Target, NACHT, LRR and PYD domains-containing protein 12-like (possibly one domain of it): MLQMSEEPLDELNAMKYNTSYEGRRRLIPAVINCRKALFSGCNLSDQHCEIVSSALQSSNCVLRELDLSNNDLQDSGVKFISDGLKNPNCQLQILRY
Starting binder, a nanobody: QVQLQESGGGLVQAGGSLRLSCAASGRTYYLLSMGWFRQAPGKEREFVAAIQLIRDTTKYVDSVKGRFTISRDNSKNTVYLEMNSLKPEDTAVYYCGADNVLVLPIDPIGLFEYWGQGTQVTVSS

Here is the predicted structure of the unmutated complex.
Amino acid sequence: MLQMSEEPLDELNAMKYNTSYEGRRRLIPAVINCRKALFSGCNLSDQHCEIVSSALQSSNCVLRELDLSNNDLQDSGVKFISDGLKNPNCQLQILRY
Amino acid sequence: QVQLQESGGGLVQAGGSLRLSCAASGRTYYLLSMGWFRQAPGKEREFVAAIQLIRDTTKYVDSVKGRFTISRDNSKNTVYLEMNSLKPEDTAVYYCGADNVLVLPIDPIGLFEYWGQGTQVTVSS
């Protein structure tokens, strides 16, 4: 699992891990330790957005770019992400959903 | 899913002022940016101004800095363009745009997915 390390990853691209949807979704908690996280088309839900939102609010999060496009995040998922974006700790610069 | 309606255009003498409004409807809480482009006859569409809807960061094309101000209401459903010290060169159709993409610093290339129909601004000398 790509959790805490002394050096964050430049990019985490779920499509490159060429696993099932479940395998790709298990990578969601690792977004806190990467600068760019690509999760387009990973069948994510609002529960994954809650995890992402918590990461965005952490001062330990180095994430700058996040792609959540082509997932049915639902209204609740979008609201989780919006709350995370509003937190002053959030350093995200690029977001697609 | 999102629809945009511009208003506030019209005819004004050089040195005058206008305020454009853009009202968004539909799934507006998905929106992360809104802004304005303009197109004069025979010219390409030109970026004017944009605002990021979460933190209110803004960007302007150099030719309007100090004269135009982009702002929004507290609901984030309506964006305004206050245009002061208007010049004949500002004559164009002004289009509102919106997107569910966050880019910082704001980069107008490839930004807006949703567009309004435009409102005419004409500045006579």
């Amino acid at each position: 699992m790509l959790q805490m390390s002394e050096e964050p990853l430049d990019e985490l691209n779920a499509m490159k891990y060429n696993t099932s949807y479940e395998g790709r979704r298990r990578l969601i908690p690792a977004v806190i330790n990467c600068r760019k996280a690509l999760f387009s088309g990973c069948n994510l839900s609002d529960q994954h957005c809650e995890i992402v939102s918590s990461a965005l609010q952490s001062s330990n999060c180095v994430l700058r770019e996040l792609d959540l496009s082509n997932n049915d995040l639902q209204d609740s998922g979008v609201k989780f992400i919006s709350d995370g974006l509003k937190n002053p700790n959030c350093q995200l610069q690029i977001l697609r959903y | 899913q999102v629809q945009l309606q511009e208003s506030g255009g019209g005819l004004v003498q050089a040195g005058g002022s206008l305020r454009l409004s853009c009202a968004a409807s539909g799934r507006t809480y998905y929106l992360l940016s809104m802004g304005w482009f303009r197109q004069a006859p025979g010219k390409e569409r030109e970026f004017v101004a944009a605002i990021q809807l979460i933190r209110d960061t803004t960007k302007y094309v150099d030719s309007v800095k100090g004269r135009f101000t982009i702002s929004r209401d507290n609901s984030k459903n309506t964006v305004y363009l206050e245009m002061n010290s208007l010049k004949p060169e500002d004559t164009a159709v002004y289009y509102c745009g919106a997107d569910n993409v966050l880019v910082l610093p704001i980069d107008p290339i490839g930004l807006f997915e949703y567009w309004g129909q435009g409102t005419q601004v004409t500045v006579s000398s």

Residues are numbered straight along each chain, not by an antibody scheme. All the structures and outcomes below are computed, not measured: they rest on how a model scores each interface, and whether any of these designs really binds is unknown.

The target's site has three parts. A helix offers D75, V78, S82, L85 and K86; a strand offers I94, L95 and R96; loops add N71, D72, L73, Q74, C90, L92, Q93 and Y97. It is therefore a largely greasy surface with acidic residues at one end and a lysine on the helix.

The starting binder meets it with all three CDRs. In CDR1, R27 forms a salt bridge with the target's D75, Y29 hydrogen-bonds to D75 and packs against D75 and V78, Y30 packs on V78 and Y97, and L32 packs on L95 and Y97. In CDR2, I54 rests on L85 and K86, while R55 hydrogen-bonds to the backbone of L85. In CDR3, N100 and V101 reach Y97 and R96, and L102 and L104 pair backbone to backbone with L95 and Q93. The framework's K76 sits near K86, which has the same charge.

Each step tests a mutation on the incumbent, the best design so far. A mutation is carried forward only if it improves the prediction.

Step 1: L102->V

Problem: L102, in CDR3, packs on the target's Q93 and L95 and shares a backbone-to-backbone hydrogen bond with L95. What happens if this leucine becomes the smaller valine?

Solution: Predicted affinity falls sharply, and the incumbent stays. The model offers no trustworthy placement for V102, so its contacts can't be read. Valine is still greasy but shorter, and probably fills the space beside L95 less well.

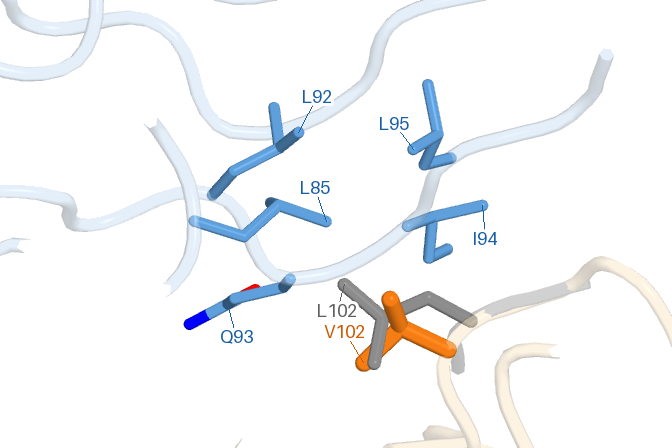
Close-up of L102->V, with the old side chain gray, the new one orange and the target's L85, L92, Q93, I94 and L95 blue. Only one of the repeated predictions is pictured each time, with dashes for its possible hydrogen bonds; the text goes by what most predictions agree on, which may be fewer bonds.

Step 2: R55->G

Problem: R55, in CDR2, uses its side chain to hydrogen-bond to the backbone of the target's L85. Can the interface do without that side chain?

Solution: The mutant is predicted to bind far more weakly, so R55 remains. G55 has no reliable modelled position. Glycine has no side chain with which to make the hydrogen bond, which is the likely reason.

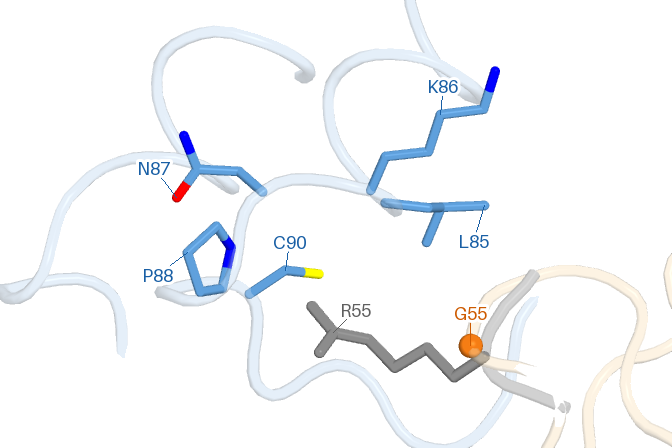
Close-up of R55->G with the target's L85, K86, N87, P88 and C90.

Step 3: Y30->F

Problem: Y30, in CDR1, packs on the target's V78 and Y97, and its backbone hydrogen-bonds to Y97. Phenylalanine keeps the ring but drops the hydroxyl. Does the hydroxyl matter?

Solution: Predicted affinity is essentially unchanged, and the incumbent is kept. F30 still packs on V78 and Y97, though the backbone hydrogen bond is no longer seen. In this design the aromatic ring seems to matter more than the hydroxyl, which makes no contact of its own here.

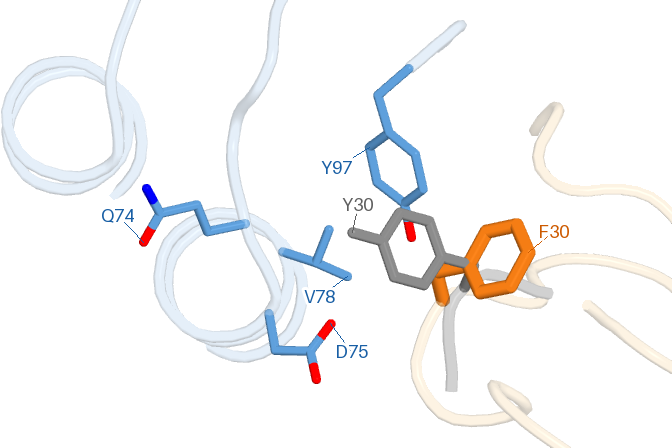
Close-up of Y30->F with the target's Q74, D75, V78 and Y97.

Step 4: L102->I

Problem: Position 102 again, where leucine packs on Q93 and L95 and pairs with the L95 backbone. Isoleucine has the same size and greasiness but branches closer to the backbone. Is that an even trade?

Solution: It is not, according to the model: predicted affinity drops by a large margin and L102 stays. I102 can't be placed with confidence. Since size and polarity are matched, the shape of the side chain is the likelier culprit.

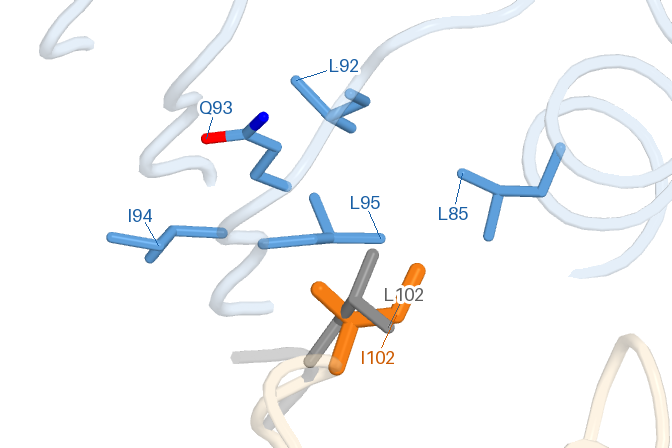
Close-up of L102->I with the target's L85, L92, Q93, I94 and L95.

Step 5: L32->F

Problem: L32, in CDR1, packs on the target's L95 and Y97. Would a larger, aromatic side chain cover more of this greasy patch?

Solution: F32 does cover more, touching L85 as well as L95 and Y97, yet the design is predicted to bind more weakly and is dropped. Elsewhere, the Y30 backbone hydrogen bond to Y97 and the packing of N100 on Y97 disappear, as does the closeness of K76 to K86. The bulkier ring may gain its contact at its neighbors' expense.

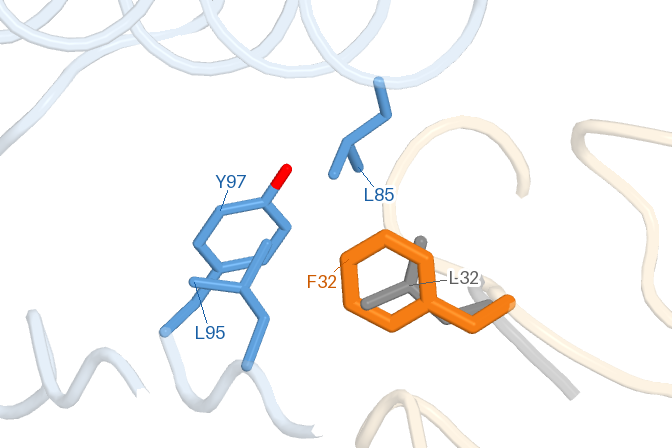
Close-up of L32->F with the target's L85, L95 and Y97.

Step 6: L104->R

Problem: L104, near the far end of CDR3, packs on the target's Q93 and pairs with its backbone. What does a long, positively charged side chain do there?

Solution: Predicted affinity falls, and leucine is retained. The pose of R104 is too uncertain to interpret. A charge probably sits poorly where a greasy side chain had been packing.

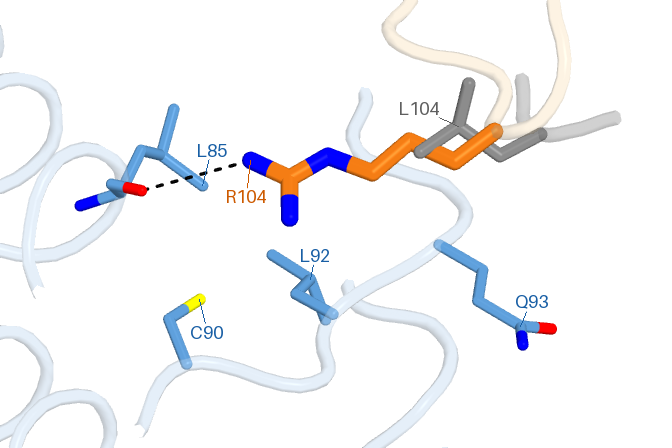
Close-up of L104->R with the target's L85, C90, L92 and Q93.

Step 7: R55->N

Problem: R55 holds the backbone of the target's L85 through a side-chain hydrogen bond. Asparagine can also hydrogen-bond, but it is shorter and uncharged. Is that enough?

Solution: The model says no; binding is predicted to be weaker, and R55 stays. N55 makes no lasting contact with the target. Y30's backbone bond to Y97 and L102's packing on Q93 are lost too, and K76 no longer sits close to K86. Asparagine is probably too short to replace arginine's reach.

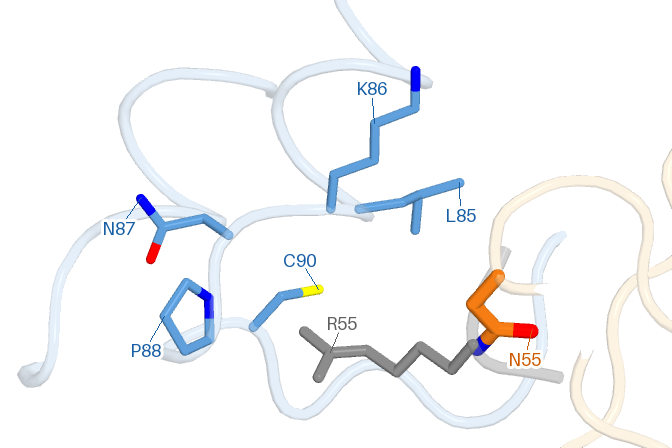
Close-up of R55->N with the target's L85, K86, N87, P88 and C90.

Step 8: L32->V

Problem: L32 packs on L95 and Y97. If a larger residue has been tried here, what about a smaller one?

Solution: This mutation also lowers predicted affinity, so the incumbent is unchanged. V32 keeps Y97 but loses L95. L102 picks up L85, while both L102 and L104 lose their packing on Q93, and Y30 loses its backbone bond to Y97. Valine's smaller side chain likely leaves L95 less covered.

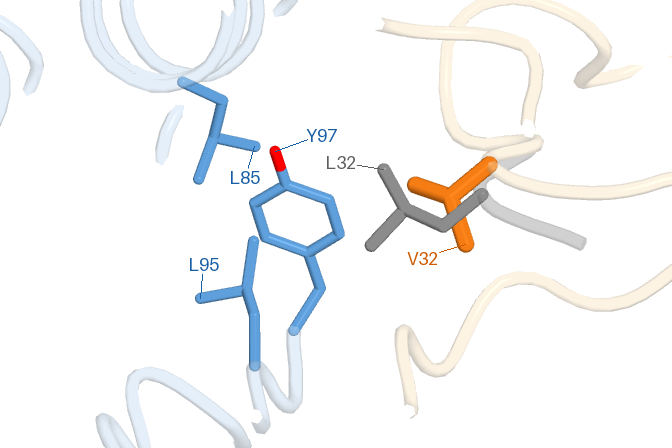
Close-up of L32->V with the target's L85, L95 and Y97.

Step 9: L104->W

Problem: L104 packs on Q93 and pairs with its backbone. Arginine brought charge to this position; tryptophan brings a large aromatic surface instead. Does greasy bulk help?

Solution: Predicted affinity goes down, and L104 is kept. W104 has no stable contact with the target, and the old pairing with Q93 is gone. The side chain may simply be too big for the space leucine occupies.

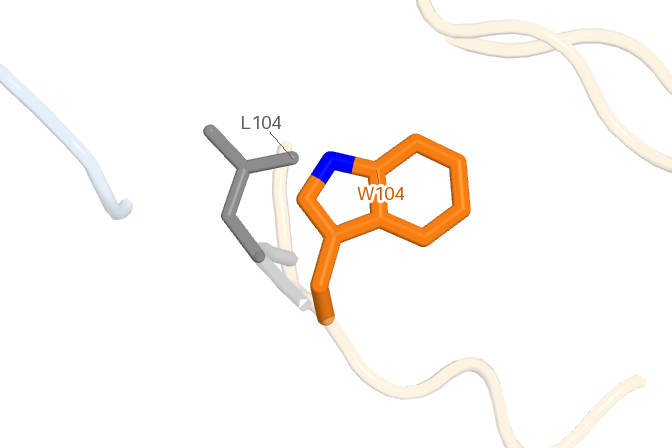
Close-up of L104->W, with the old binder laid onto the new pose; no target residue is close enough to be drawn.

Step 10: V103->G

Problem: V103 lies between L102 and L104 in CDR3 and makes only slight contact with the target's Q93 and I94. Is it expendable?

Solution: Apparently not, since the glycine version is predicted to bind more weakly and is set aside. G103 has no dependable modelled position. Glycine makes a chain more flexible, which may unsettle this stretch of CDR3 even though little direct contact is at stake.

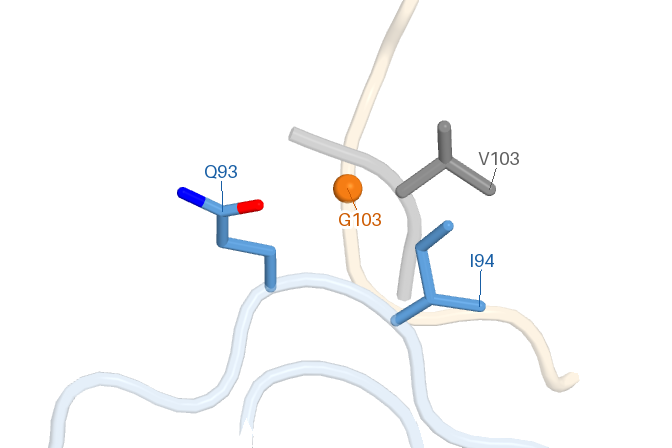
Close-up of V103->G with the target's Q93 and I94.

Step 11: L102->R

Problem: L102 packs on Q93 and L95 and pairs with the L95 backbone. Arginine is longer than leucine but carries a charge. Can length make up for polarity?

Solution: Not here: predicted affinity declines and leucine holds its place. R102 is not confidently placed. A charged group is a poor match for the greasy L95, which is the probable cause.

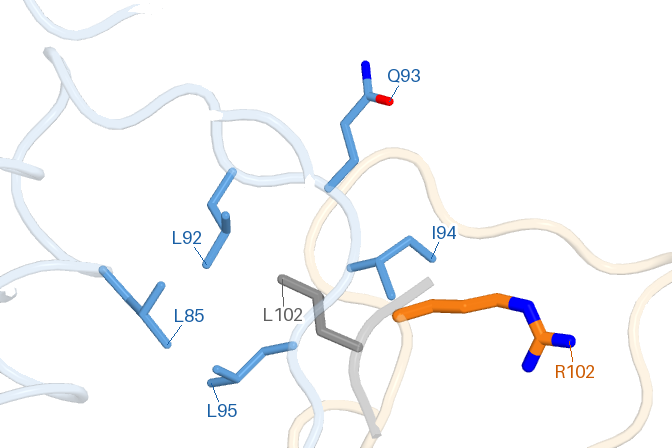
Close-up of L102->R with the target's L85, L92, Q93, I94 and L95.

Step 12: L102->G

Problem: Glycine at 102 could in principle still pair with the L95 backbone, but it has no side chain to pack on Q93 and L95. How much does the side chain count?

Solution: It seems to count, because the mutant is predicted to bind less tightly and goes no further. G102 has no clear pose, so whether the backbone pairing survives is unknown. Lost greasy packing is the simplest explanation.

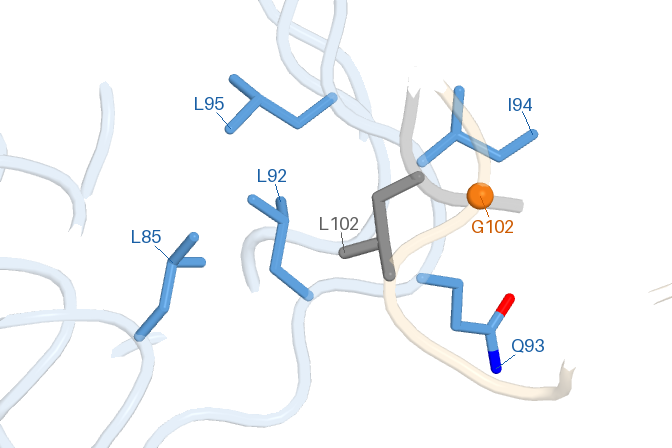
Close-up of L102->G with the target's L85, L92, Q93, I94 and L95.

Step 13: V103->Y

Problem: V103 only grazes Q93 and I94. Could a big aromatic residue turn that light touch into real packing?

Solution: Y103 does pack on I94, but predicted affinity still falls, and V103 stays. The new contact is a gain on paper, and nothing else in the contacts explains the loss.

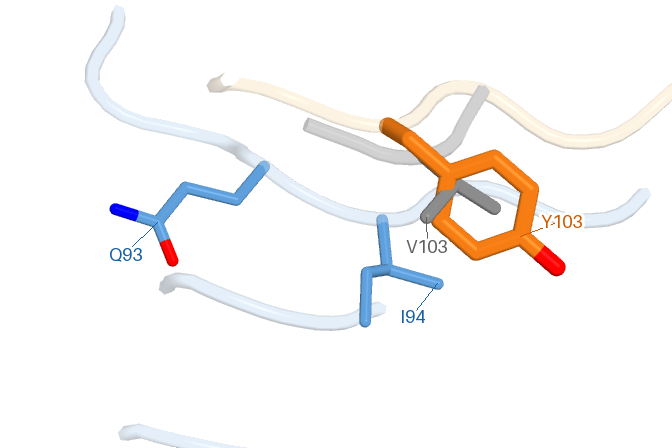
Close-up of V103->Y with the target's Q93 and I94.

Step 14: Y29->S

Problem: Y29, in CDR1, hydrogen-bonds to the target's D75 and packs on D75 and V78. Serine is small and polar. What becomes of this end of the interface when the ring goes?

Solution: Predicted affinity rises by a large margin, and Y29->S joins the incumbent. S29 keeps a hydrogen bond to D75 but gives up the packing. R27 now also forms a salt bridge with D72, and Y30's side chain hydrogen-bonds to the backbones of N71 and L73. On the other side, Y30's backbone bond to Y97 and L102's packing on Q93 and L95 are lost. The smaller residue may leave its neighbors room to reach the loop.

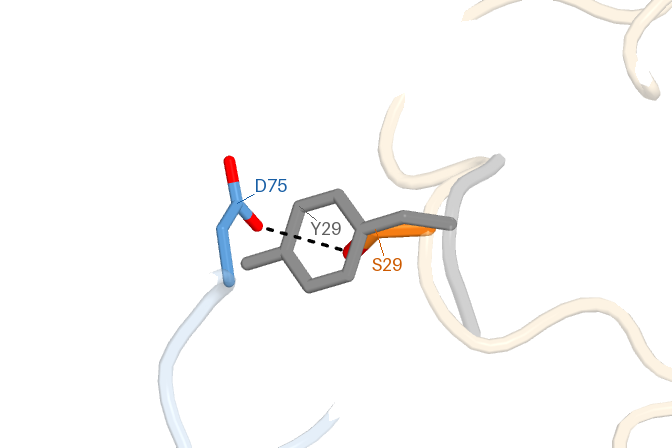
Close-up of Y29->S, with the old binder laid onto the new pose and the target's D75 drawn.

Step 15: L32->F

Problem: The incumbent has changed, so an earlier mutation is worth asking about again. L32 still packs on L95 and Y97. Does phenylalanine fare differently beside S29?

Solution: It fares badly, with a steep fall in predicted affinity, and L32 stays. This time F32 has no convincing pose at all. The extra bulk again looks like the likely problem.

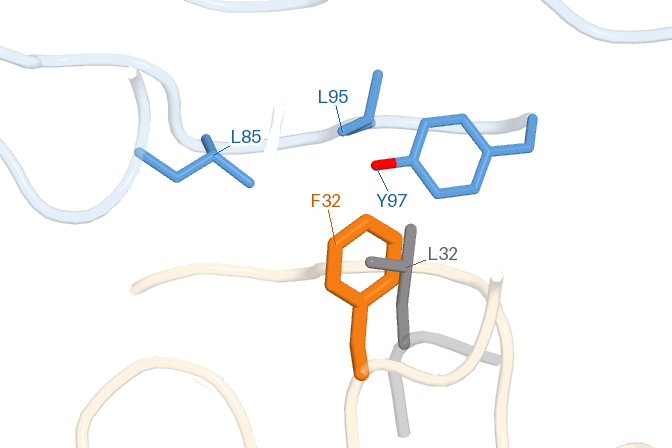
Close-up of L32->F, in the design carrying S29, with the target's L85, L95 and Y97.

Step 16: L102->M

Problem: In the incumbent, L102 keeps its backbone pairing with L95 but no longer packs on the target. Methionine is greasy, unbranched and flexible. What can it reach?

Solution: The mutant is predicted to bind more tightly, and L102->M is carried forward with Y29->S. M102 packs on L85, L92, Q93 and L95 and keeps the pairing with L95. This comes despite losing R27's salt bridge with D72 and R55's hydrogen bond to the backbone of N87. A long, flexible, uncharged side chain probably suits this greasy patch.

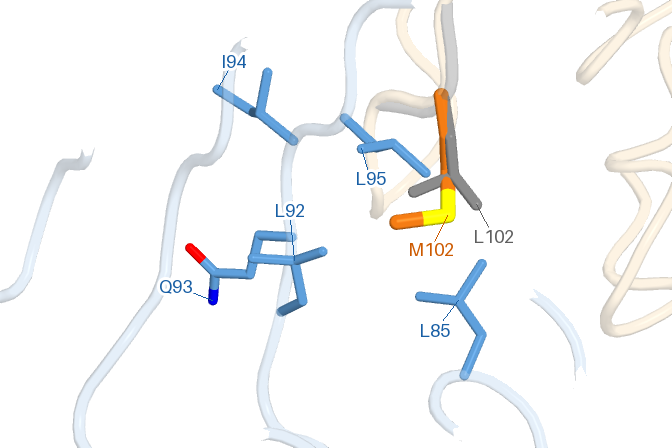
Close-up of L102->M with the target's L85, L92, Q93, I94 and L95.

Step 17: Y30->W

Problem: Y30 now does two jobs: its ring packs on V78 and Y97, and its side chain hydrogen-bonds to the backbones of N71 and L73. Can tryptophan, larger and also aromatic, do better?

Solution: Predicted affinity falls, and Y30 remains. W30 packs on L73, Q74, V78 and Y97 and hydrogen-bonds to D75, but the bonds to N71 and L73 are gone. Tryptophan has no hydroxyl, and losing those two bonds may outweigh the wider packing.

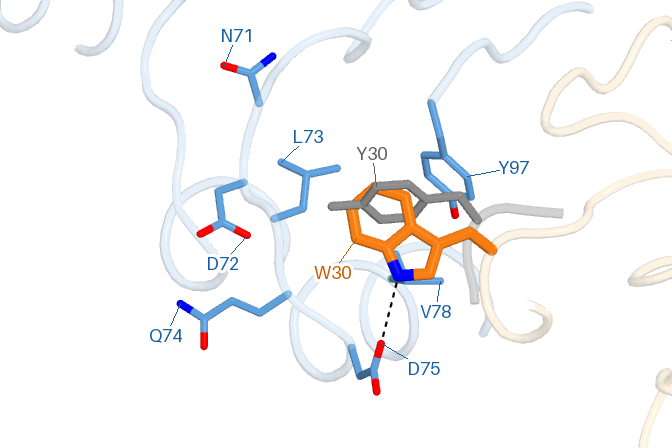
Close-up of Y30->W with the target's N71, D72, L73, Q74, D75, V78 and Y97.

Step 18: L32->M

Problem: Methionine now sits at 102. Would it also serve at 32, where leucine packs on L95 and Y97?

Solution: It would not, by this prediction: the design is expected to bind much more weakly, and L32 is kept. M32 touches the same two residues, and the only listed loss is Y30's hydrogen bond to the backbone of N71. That seems too little to account for so large a drop, so the cause stays open.

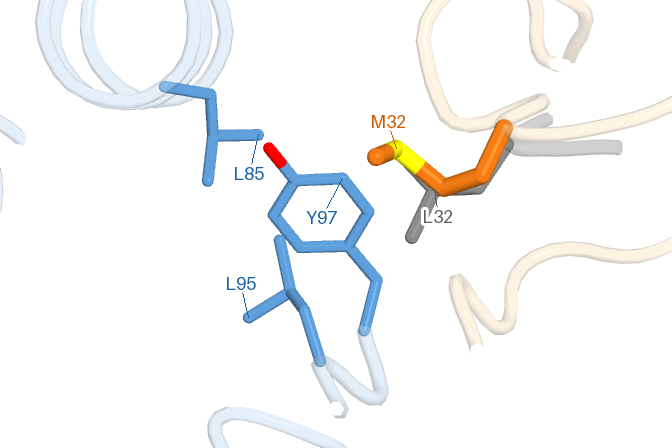
Close-up of L32->M with the target's L85, L95 and Y97.

Step 19: R27->Y

Problem: R27 forms a salt bridge with the target's D75. Tyrosine has no charge to offer an aspartate. How much is the salt bridge worth?

Solution: Little, it seems, as predicted affinity stays about level and the incumbent is unchanged. Y27 only brushes D75. S29 also hydrogen-bonds to D75, which may soften the loss.

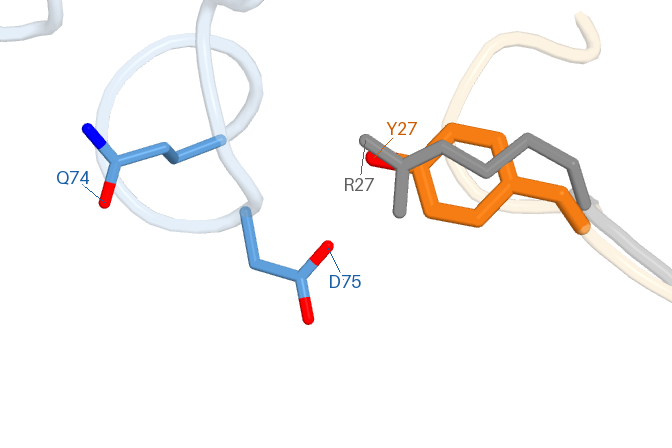
Close-up of R27->Y with the target's Q74 and D75.

The best design overall is the incumbent after the last step, the start plus Y29->S + L102->M: QVQLQESGGGLVQAGGSLRLSCAASGRTSYLLSMGWFRQAPGKEREFVAAIQLIRDTTKYVDSVKGRFTISRDNSKNTVYLEMNSLKPEDTAVYYCGADNVMVLPIDPIGLFEYWGQGTQVTVSS

It is predicted to bind far more tightly than the starting design, with the larger gain coming at Y29->S.

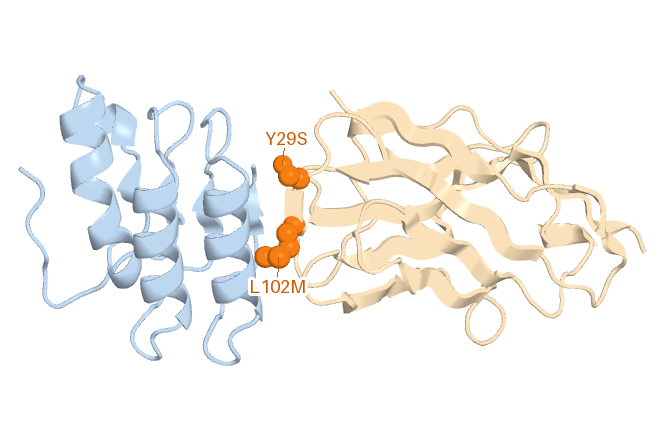
The whole final complex, with the target pale blue, the binder pale orange and the side chains that differ from the start shown as orange spheres.

What this target wants from a binder

The predictions favor a greasy center with well-chosen polar contacts around it. At 102, facing L85, L92, Q93 and L95, they favor a long, unbranched, uncharged side chain: methionine improves on leucine, while valine, isoleucine, glycine and arginine all do worse. Methionine was tried only alongside S29, and the others only before it. At 32, against L95 and Y97, leucine beats phenylalanine, valine and methionine, so greasiness alone is not enough. Leucine at 104 and valine at 103 also hold their places: charge or large bulk hurts at 104, and both glycine and tyrosine hurt at 103.

Polar contacts matter at the edges. Arginine at 55 is favored for its reach to the target's backbone, which glycine and asparagine do not replace. At 30 an aromatic ring suits V78 and Y97. Phenylalanine matched tyrosine in the starting design, but was not retried once tyrosine's side chain had bonded to N71 and L73. At 29, near D75, small and polar is favored over large and aromatic. At 27 the charge looks optional.

The main things to avoid are charge or missing side chains in the greasy center, and extra bulk added just to gain contacts: F32, Y103 and W30 each gained some, yet all were predicted to bind more weakly.